A nanobody at the helices and loop of a phage tail protein

A tryptophan on one helix of this phage tail protein offers a broad aromatic face to a binder. Around it lie a second tryptophan, a proline-bearing loop and further helices studded with charged side chains. The binder is a nanobody, numbered sequentially along its chain rather than by an antibody scheme. All structures and binding effects described here come from computation, not measurement.

Target sequence: MAKKKPDLRALALAPNAGFRSKTVTVPEWGDVTVTLREPSAEAWGHWQAMTLPKEGEEDTTLSIAEKTHRNIRGDVVLFIDVLRDENGDPVFTEDDIDTVADIYGPVHSRLLHQALELMASQADAEKK

Starting nanobody: EVQLVESGGGLVQAGGSLRLSCVASGINLRLEAMAWYRQPPGNERDWVATIRAGFIQYADSVKGRFTVSRDNAKNTLYLQMNSLEPEDTATYYCWDNWNYIWGQGTLVTVSS

Folding the sequences together gives this model.
């Protein structure tokens, strides 16, 4: 009878131990199972850097296409951070941002939003 | 069509408090990235705070004094401003990141 290695230390050090997560099946990808977790602080920092208006930028300096491209890349940064395989390991890295951005669509957006919903209760805790 | 309408601005004495509202239509505030900005008289628009889902970040100049919150049932974003200083005098705007839409702004004047 062996209890796994000391539960508390191993649990606290596991990848993603500090994050809420859930497992989902993605029908559009042949019913694969993935883990979605809430975004890391680092991913939020990258997202903010990509998407907030830069000093000196106004609404009129960027086309709608440029704004959309910037926003999609920000979402991709979050998406690659939240998407994990069944073992909790990243599926993509930051090197994949451009590749993922080129094919980013409604399925990816749905998965990102499901991951963001893990956080929404924390943000609204002051109200209920 | 997306619209953002700020309200709640006015004249307030230094040390006072004020709560601004931004009523949104045409978007789902729960997942939308939103921000507050302010434009002091004669100056550029400065970032104040950002909120998206569970993420909230504040500019250093307002940390501890301003709080962003959201009422999803009313589709309304709030900025609670406490311990106001004359330097907080500005027109305050809410901003929708995805649509790149600003509200018309609401003027806050903090008298000494």
């Amino acid at each position: 009878m062996a209890k796994k290695k000391p539960d508390l230390r191993a649990l606290a050090l596991a990848p993603n131990a500090g994050f809420r997560s859930k497992t989902v099946t993605v029908p559009e990808w042949g019913d694969v199972t993935v883990t979605l977790r809430e975004p890391s602080a680092e991913a939020w920092g990258h997202w903010q850097a990509m998407t907030l208006p830069k000093e000196g930028e106004e609404d009129t300096t960027l086309s709608i296409a440029e704004k959309t491209h910037r926003n999609i890349r920000g979402d991709v940064v979050l998406f690659i951070d939240v998407l994990r395989d069944e073992n909790g390991d990243p599926v993509f890295t930051e090197d994949d941002i451009d590749t993922v951005a080129d094919i980013y669509g409604p399925v990816h957006s749905r998965l990102l939003h499901q991951a963001l919903e893990l956080m929404a209760s924390q943000a609204d805790a002051e109200k209920k | 069509e997306v619209q953002l309408v700020e309200s709640g601005g006015g004249l307030v004495q230094a040390g006072g408090s004020l709560r601004l509202s931004c009523v949104a239509s045409g978007i789902n505030l729960r997942l939308e990235a939103m921000a507050w900005y302010r434009q002091p008289p004669g100056n550029e628009r400065d970032w104040v705070a950002t909120i998206r889902a569970g993420f909230i970040q504040y500019a250093d100049s307002v940390k501890g004094r301003f709080t962003v919150s959201r009422d999803n049932a009313k589709n309304t974003l709030y900025l609670q401003m406490n311990s106001l200083e004359p330097e907080d005098t500005a027109t305050y705007y809410c901003w929708d990141n995805w649509n790149y839409i600003w509200g018309q702004g609401t003027l806050v004047t903090v008298s000494s």

In the starting model, the binder's Ala33, Thr50, Arg52 and Phe55 gather on that tryptophan, the target's Trp47, and Arg52 also forms a salt bridge with the target's Asp75. CDR1 meets the target helix bearing His113 and Glu117, while CDR3 reaches the target's Pro53, Lys67 and Asn71. Each variant is built on the working design, the best so far, and compared with it. Substitutions always belong to the binder.

The first variant combines L31H, T50P and W95F. Leu31 in CDR1 rests on the target's His113, Leu116 and Glu117, Thr50 in CDR2 on its Trp47, and Trp95 in CDR3 on its Pro53. The variant shows much poorer predicted binding. No reliable placement emerges, so its contacts cannot be read. Proline may disturb the strand leading into CDR2, but three contact residues change at once.

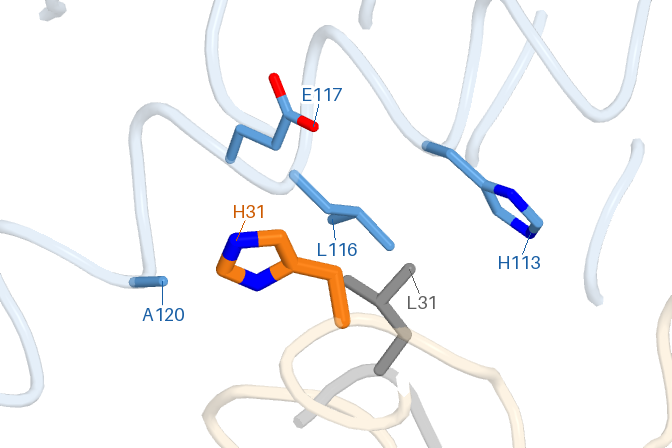
L31H is shown near the target's His113, Leu116 and Glu117, with the old side chain gray, the new one orange and target residues blue. Here and below, any dashes link polar atoms that lie close in one sampled model; the text goes by what most predictions agree on, which may be fewer bonds.

R30H replaces a CDR1 arginine paired with the target's Glu117, and G54Y replaces a CDR2 glycine that grazes its Met119 and Ala120. In their presence, modelled binding appears greatly diminished. His30 hydrogen-bonds to Glu117 and Tyr54 lies against Met119 and Ala120, but the salt bridge is gone, as is another between the binder's Arg70 and the target's Asp124. The lost charge pairs, or strain where the glycine was, could be responsible.

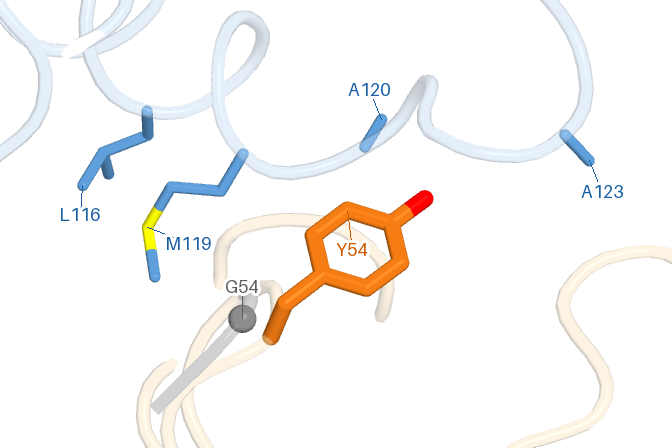
G54Y is shown with the target's Leu116, Met119, Ala120 and Ala123.

W95F and W98R replace CDR3 tryptophans, the first lying on the target's Pro53, the second leaning on its Asn71 and bonding to it through the backbone. If the binder takes on both, its engagement is predicted to be enhanced. Phe95 makes no lasting contact, but Arg98 keeps the backbone bond and adds a salt bridge to the target's Asp75. The binder's Arg30, Ala53 and Arg70 also reach the target's Ala120. A cation plausibly suits this polar patch better than an indole, though neither substitution is isolated. This becomes the working design.

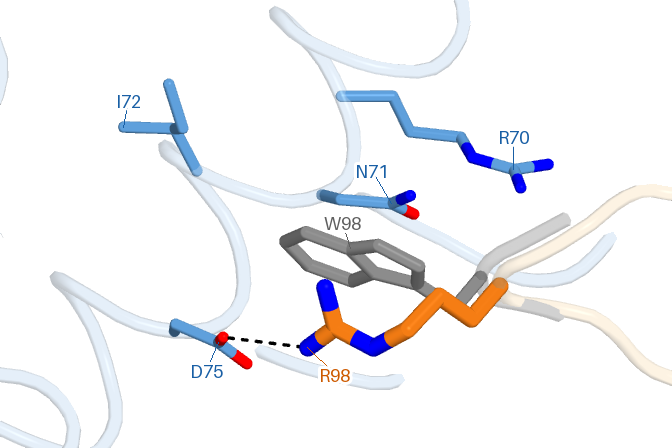
W98R is shown with the target's Arg70, Asn71 and Asp75.

A53E alters a CDR2 alanine set against the target's Ala120, and Y100F a CDR3 tyrosine lying on its Leu62 and Lys67. The variant shows far poorer computed binding. Phe100 keeps those contacts and adds the target's Pro53 and Arg70, but Glu53 only brushes Leu116 and Glu117, and the binder's Leu31 loses much of its packing. An acid near the target's Glu117 may push this edge away.

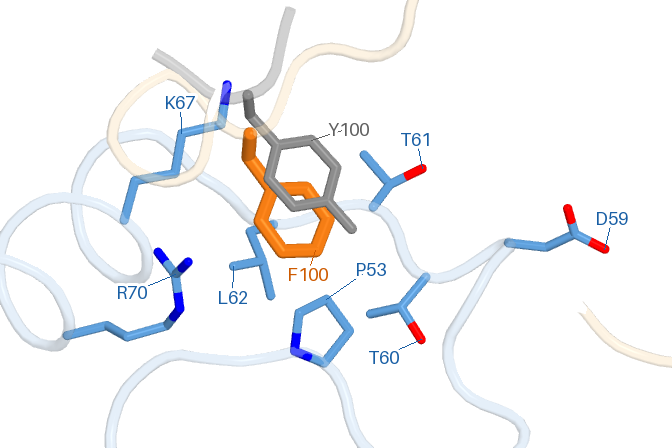
Y100F is shown with the target's Pro53, Leu62, Lys67 and Arg70.

L31F, F95Y and R98M change the leucine on the target's His113 helix, a phenylalanine without steady contacts, and the arginine paired with the target's Asp75. With these present, predicted binding appears sharply diminished. The nanobody docks differently: Phe31 moves to the target's Leu116, Met119 and Ala120, Tyr95 skims its Thr68, and Met98 lies against its Asp75, Leu112 and His113. Losing the positive charge at 98 may remove an anchor for the original pose.

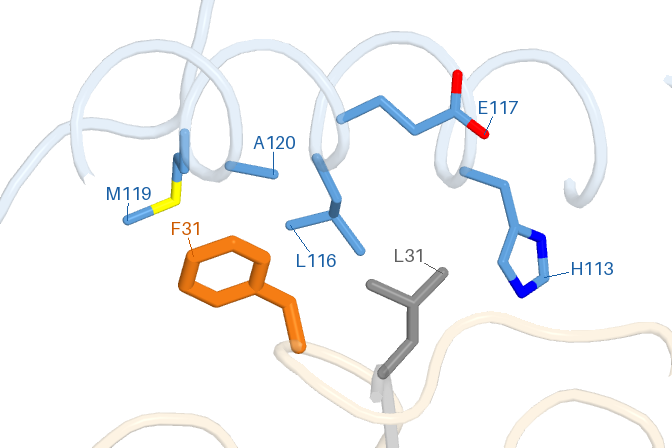
L31F is shown with the target's His113, Leu116, Glu117, Met119 and Ala120.

F95K and N99F alter the uncommitted Phe95 and a CDR3 asparagine whose backbone bonds to the target's Lys67. If the binder adopts them, its engagement is expected to be impaired. Lys95 hardly reaches the target's Asp59, Phe99 holds no contact, and the binder's Tyr100 leaves the target's Leu62. Since a backbone bond is lost, a change in the shape of CDR3 seems likely.

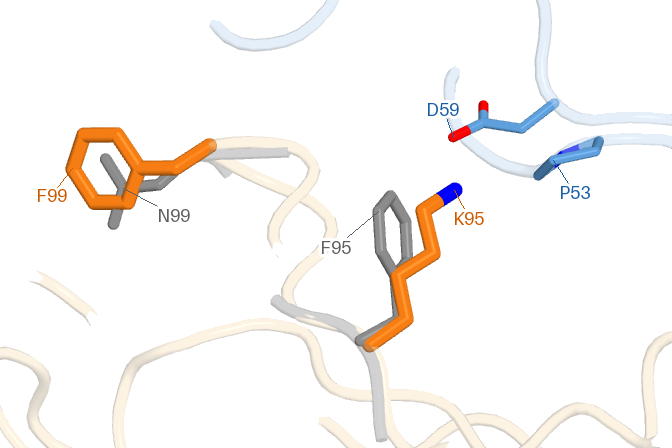
F95K and N99F are shown with the target's Pro53 and Asp59.

T50Y, R52Q and N97V come next. Thr50 now sits on the target's Trp47 and Leu52, Arg52 spans its Trp44, Trp47 and Asp75, and Asn97 in CDR3 touches its Leu52 and hydrogen-bonds to its Thr51 and Arg70. The variant shows poorer predicted binding. Tyr50 and Val97 both find packing around Trp47, but Val97 keeps only the backbone bond to Arg70, and Gln52 retains only Trp44. The added packing probably cannot replace an arginine that serves both aromatic rings and an acid.

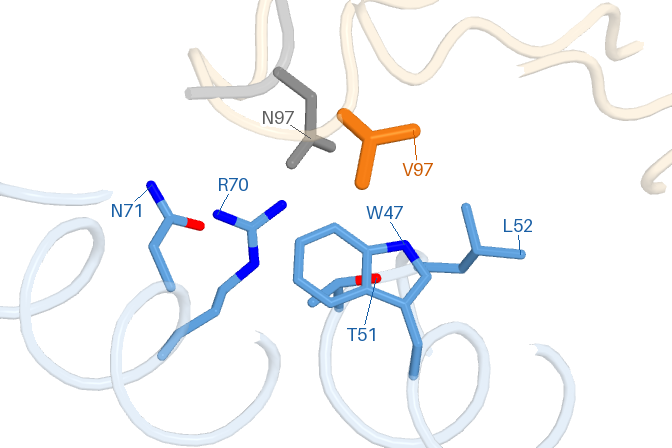
N97V is shown with the target's Trp47, Thr51, Leu52, Arg70 and Asn71.

G54L and F95I replace the glycine near the target's Met119, Ala120 and Gln122, and the phenylalanine that lacks a steady partner. In their presence, computed binding appears greatly diminished. Neither new side chain holds on to the target, the pose shifts, and the binder's Tyr37 leaves the target's Pro53. As with G54Y, the CDR2 turn may need the backbone freedom of glycine.

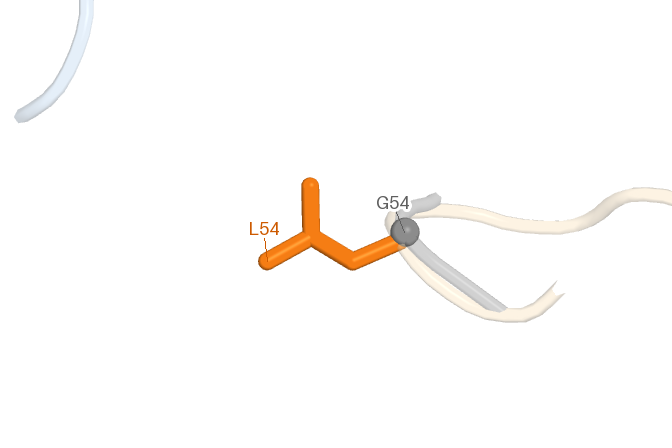
G54L is shown with the old binder laid onto the new pose, where no target residue is close enough to draw.

N97Q lengthens the asparagine bonded to the target's Thr51 and Arg70, while Y100K replaces the tyrosine on its Leu62 and Lys67. If the binder takes these on, its predicted engagement is impaired. Gln97 loses the hydrogen bonds and makes only glancing contacts. Lys100 touches the target's Asp59 and Lys67 but sits close to its Arg70, where like charges probably repel.

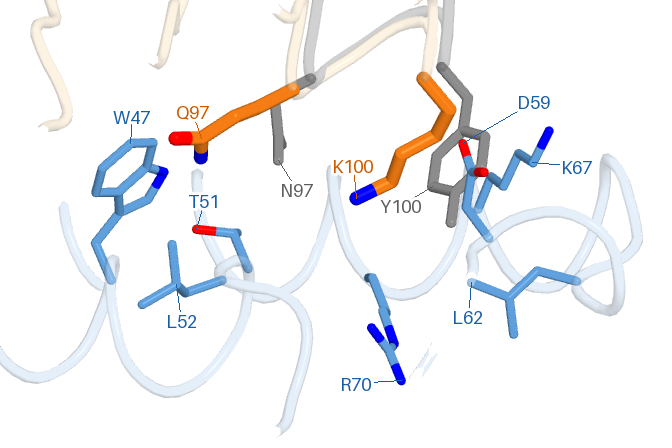
Y100K and N97Q are shown with the target's Trp47, Thr51, Asp59, Lys67 and Arg70.

T50G removes the side chain resting on the target's Trp47 and Leu52, and F95L replaces a ring with no regular contact. The variant shows much poorer modelled binding. Neither new residue engages the target, and the binder's Tyr100 slips off the target's Leu62. Glycine presumably leaves a gap beside the central tryptophan and may loosen its own strand.

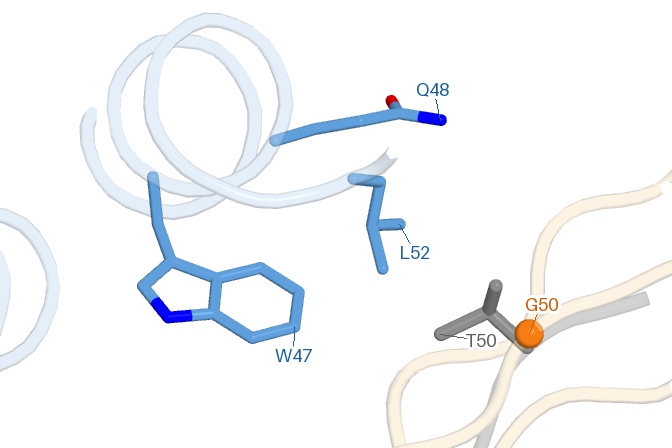
T50G is shown with the target's Trp47, Gln48 and Leu52.

L31F is paired with R98K, changing the leucine on the target's His113, Leu116 and Glu117 and the arginine bridged to its Asp75. With both present, predicted binding appears essentially unaffected, and the working design stands. Phe31 covers the same residues as leucine, and Lys98 keeps the backbone bond to the target's Asn71 without the salt bridge. That bridge thus seems dispensable, and L31F alone is unlikely to explain the earlier change of pose.

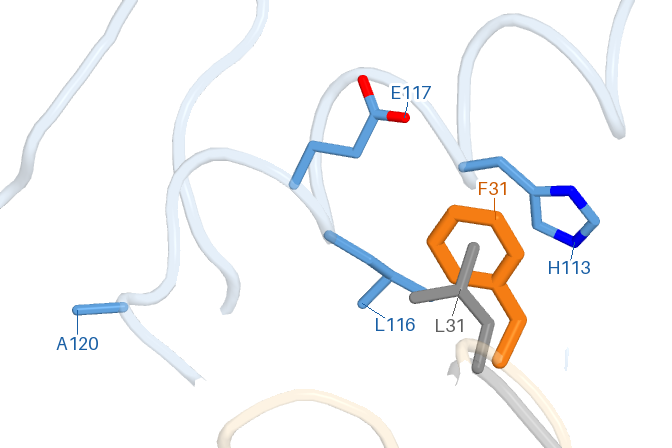
L31F is shown with the target's His113, Leu116, Glu117 and Ala120.

L31I, T50A and Y100S alter the residues lying on the target's His113 helix, its Trp47 and Leu52, and its Leu62 and Lys67, respectively. If the binder takes on all three, its engagement is expected to be impaired. Ile31 preserves the helix contacts, but Ala50 scarcely meets Leu52, Ser100 scarcely meets Lys67, and the binder's Arg98 loses its bond to the target's Asn71. The two shortened side chains probably leave too much surface uncovered.

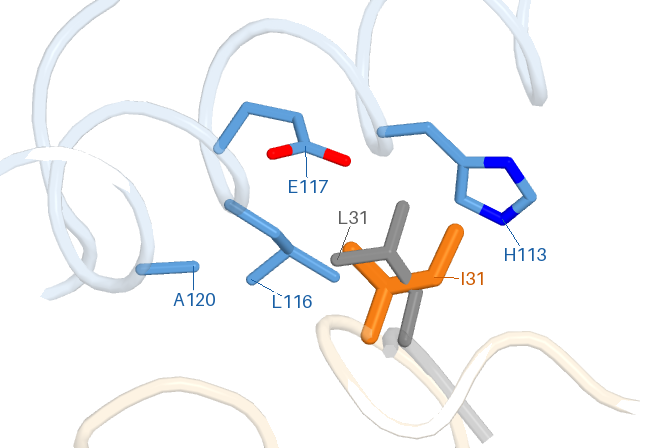
L31I is shown with the target's His113, Leu116, Glu117 and Ala120.

N97L and Y100E replace the asparagine bonded to the target's Thr51 and Arg70 and the tyrosine on its Leu62 and Lys67. The variant shows about the same predicted binding and is not carried forward. Leu97 trades hydrogen bonds for packing on the target's Trp47 and Leu52, and Glu100 forms a salt bridge with Lys67. An acid appears to suit this basic patch better than lysine does, although a gain at one position could mask a loss at the other.

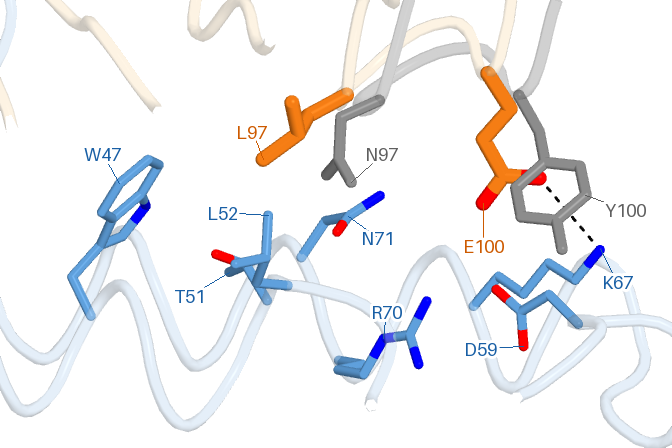
Y100E and N97L are shown with the target's Trp47, Leu52, Lys67 and Arg70.

R52N, A53P and A59L all fall in CDR2. Arg52 engages the target's Trp44, Trp47 and Asp75, Ala53 touches its Ala120, and Ala59 has no steady partner. In their presence, computed binding appears severely diminished. Asn52 and Pro53 of the binder pack only on Trp44, Leu59 finds nothing, and Thr50 comes off the target's Trp47. Loss of the arginine is again a plausible cause, perhaps compounded by proline reshaping the turn.

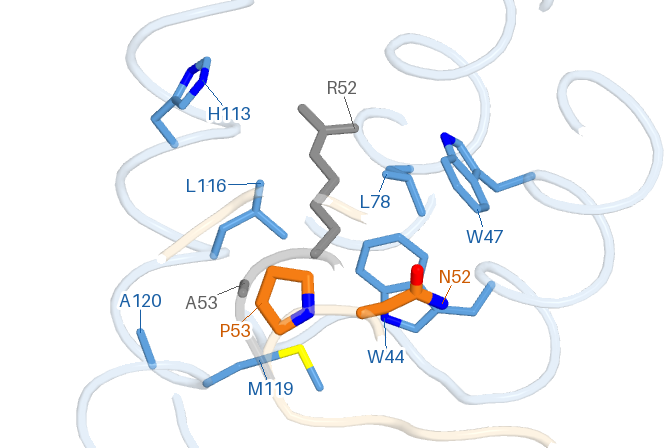
R52N and A53P are shown with the target's Trp44, Trp47, Leu116 and Ala120.

L31M and Y100H change the leucine on the target's His113, Leu116 and Glu117 and the tyrosine on its Leu62 and Lys67. If the binder takes on both, its predicted engagement is roughly preserved, and the working design stays. Met31 gives up His113, while His100 leaves Leu62 but keeps Lys67 and hydrogen-bonds to the target's Arg70. The new bond may offset the reduced packing.

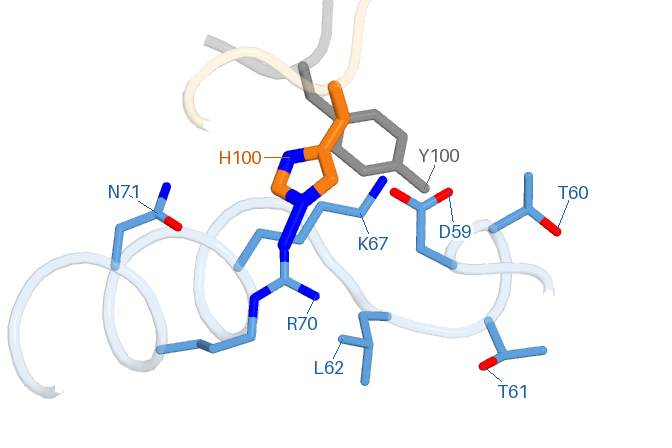
Y100H is shown with the target's Leu62, Lys67 and Arg70.

I51M and G54M replace a CDR2 isoleucine touching the target's Ala123 and the glycine skirting its Met119, Ala120 and Gln122. The variant shows far poorer computed binding. The model settles on no dependable arrangement, so contacts offer no explanation. Tyrosine, leucine and methionine at 54 have each accompanied a large loss, which suggests a need for glycine, though none is tested alone.

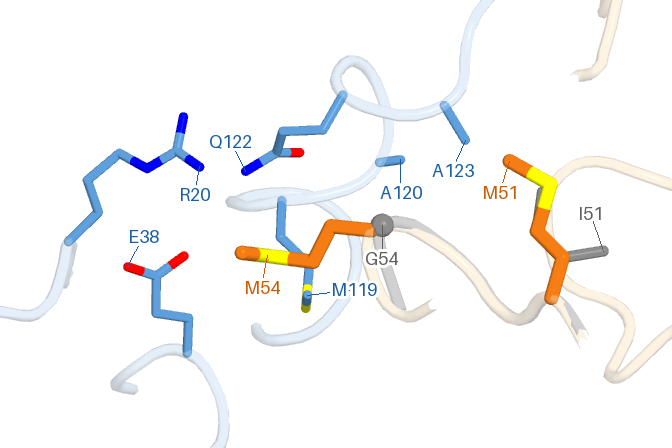
G54M and I51M are shown laid onto the earlier design's pose, with the target's Met119, Ala120, Gln122 and Ala123.

Q57D, F95W and R98K alter a CDR2 glutamine grazing the target's Gln48, the phenylalanine without a steady partner, and the arginine bonded to the target's Asn71 and Asp75. In their presence, predicted binding appears enhanced, and this becomes the working design. Asp57 hydrogen-bonds to Gln48, the restored Trp95 and the binder's Trp102 settle on the target's Pro53, and Lys98 keeps only the backbone bond to Asn71. Because R98K with L31F makes little difference, the gain more likely comes from the new bond or the renewed packing on proline.

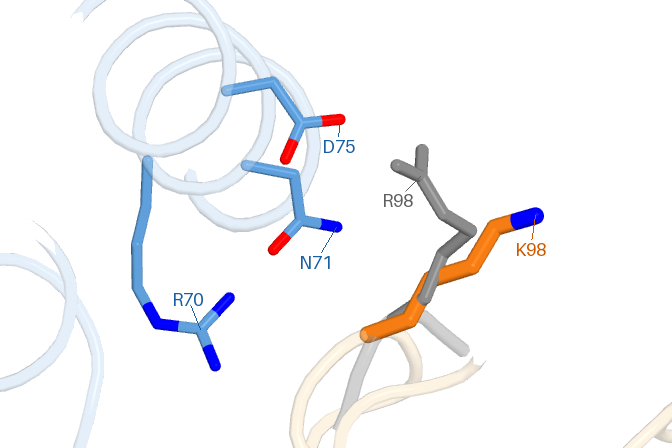
R98K is shown with the target's Arg70, Asn71 and Asp75.

L29I, A53V and N99D change a CDR1 leucine with no lasting contact, the alanine now just reaching the target's Leu116, and the asparagine whose backbone bonds to its Lys67. If the binder adopts them, its engagement is expected to be greatly impaired. Ile29 stays clear of the target, Val53 packs on its Leu116 and Ala120, and Asp99 keeps the backbone bond. Elsewhere, the binder's Tyr37 loses a hydrogen bond to the target's Pro53, and Thr50 leaves its Leu52. These modest changes hardly explain so large a loss, though valine may crowd the CDR2 turn.

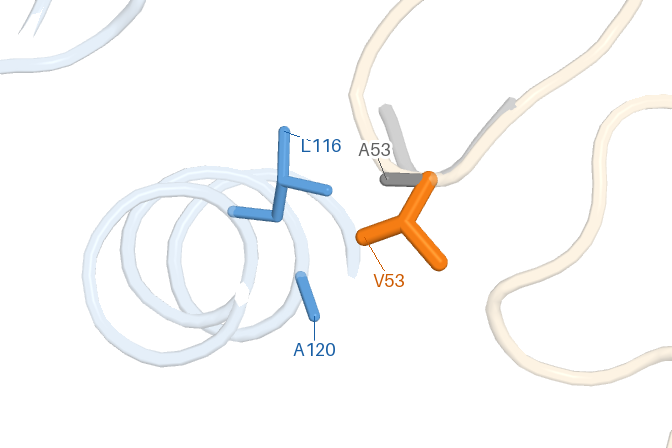
A53V is shown with the target's Leu116 and Ala120.

The best design overall is the variant made with Q57D, F95W and R98K. With Trp95 restored, it differs from the start only by Q57D and W98K. Its interface is modelled with confidence, and it is predicted to bind far better than the starting nanobody.

Final nanobody: EVQLVESGGGLVQAGGSLRLSCVASGINLRLEAMAWYRQPPGNERDWVATIRAGFIDYADSVKGRFTVSRDNAKNTLYLQMNSLEPEDTATYYCWDNKNYIWGQGTLVTVSS

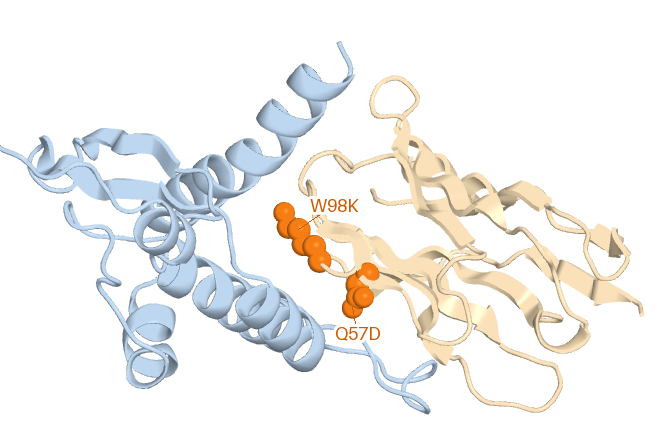
The whole final complex is shown with the target pale blue, the binder pale orange and the side chains that differ from the start as orange spheres.

The predictions favor a binder that covers the target's Trp44 and Trp47 with Thr50, Arg52 and Phe55, the arginine also pairing with the target's Asp75. Alongside them, Asp57 supplies a hydrogen bond to the target's Gln48, and the aromatic Tyr37, Trp95 and Trp102 meet its Pro53. In CDR1, Arg30 pairs with the target's Glu117, and position 31 takes a hydrophobic side chain, with leucine, phenylalanine and methionine all apparently acceptable.

In CDR3, the predictions favor lysine or arginine at 98 and backbone bonds from positions 97 to 99 to the target's Arg70, Asn71 and Lys67. Position 97 suits asparagine, or perhaps leucine, and position 100 accepts tyrosine, histidine or glutamate against the basic patch. They disfavor enlarging Ala53 or Gly54, shortening Arg52, putting glycine, alanine or proline at 50, and placing lysine or serine at 100. Since every variant carries several substitutions, these preferences remain inferences from combinations.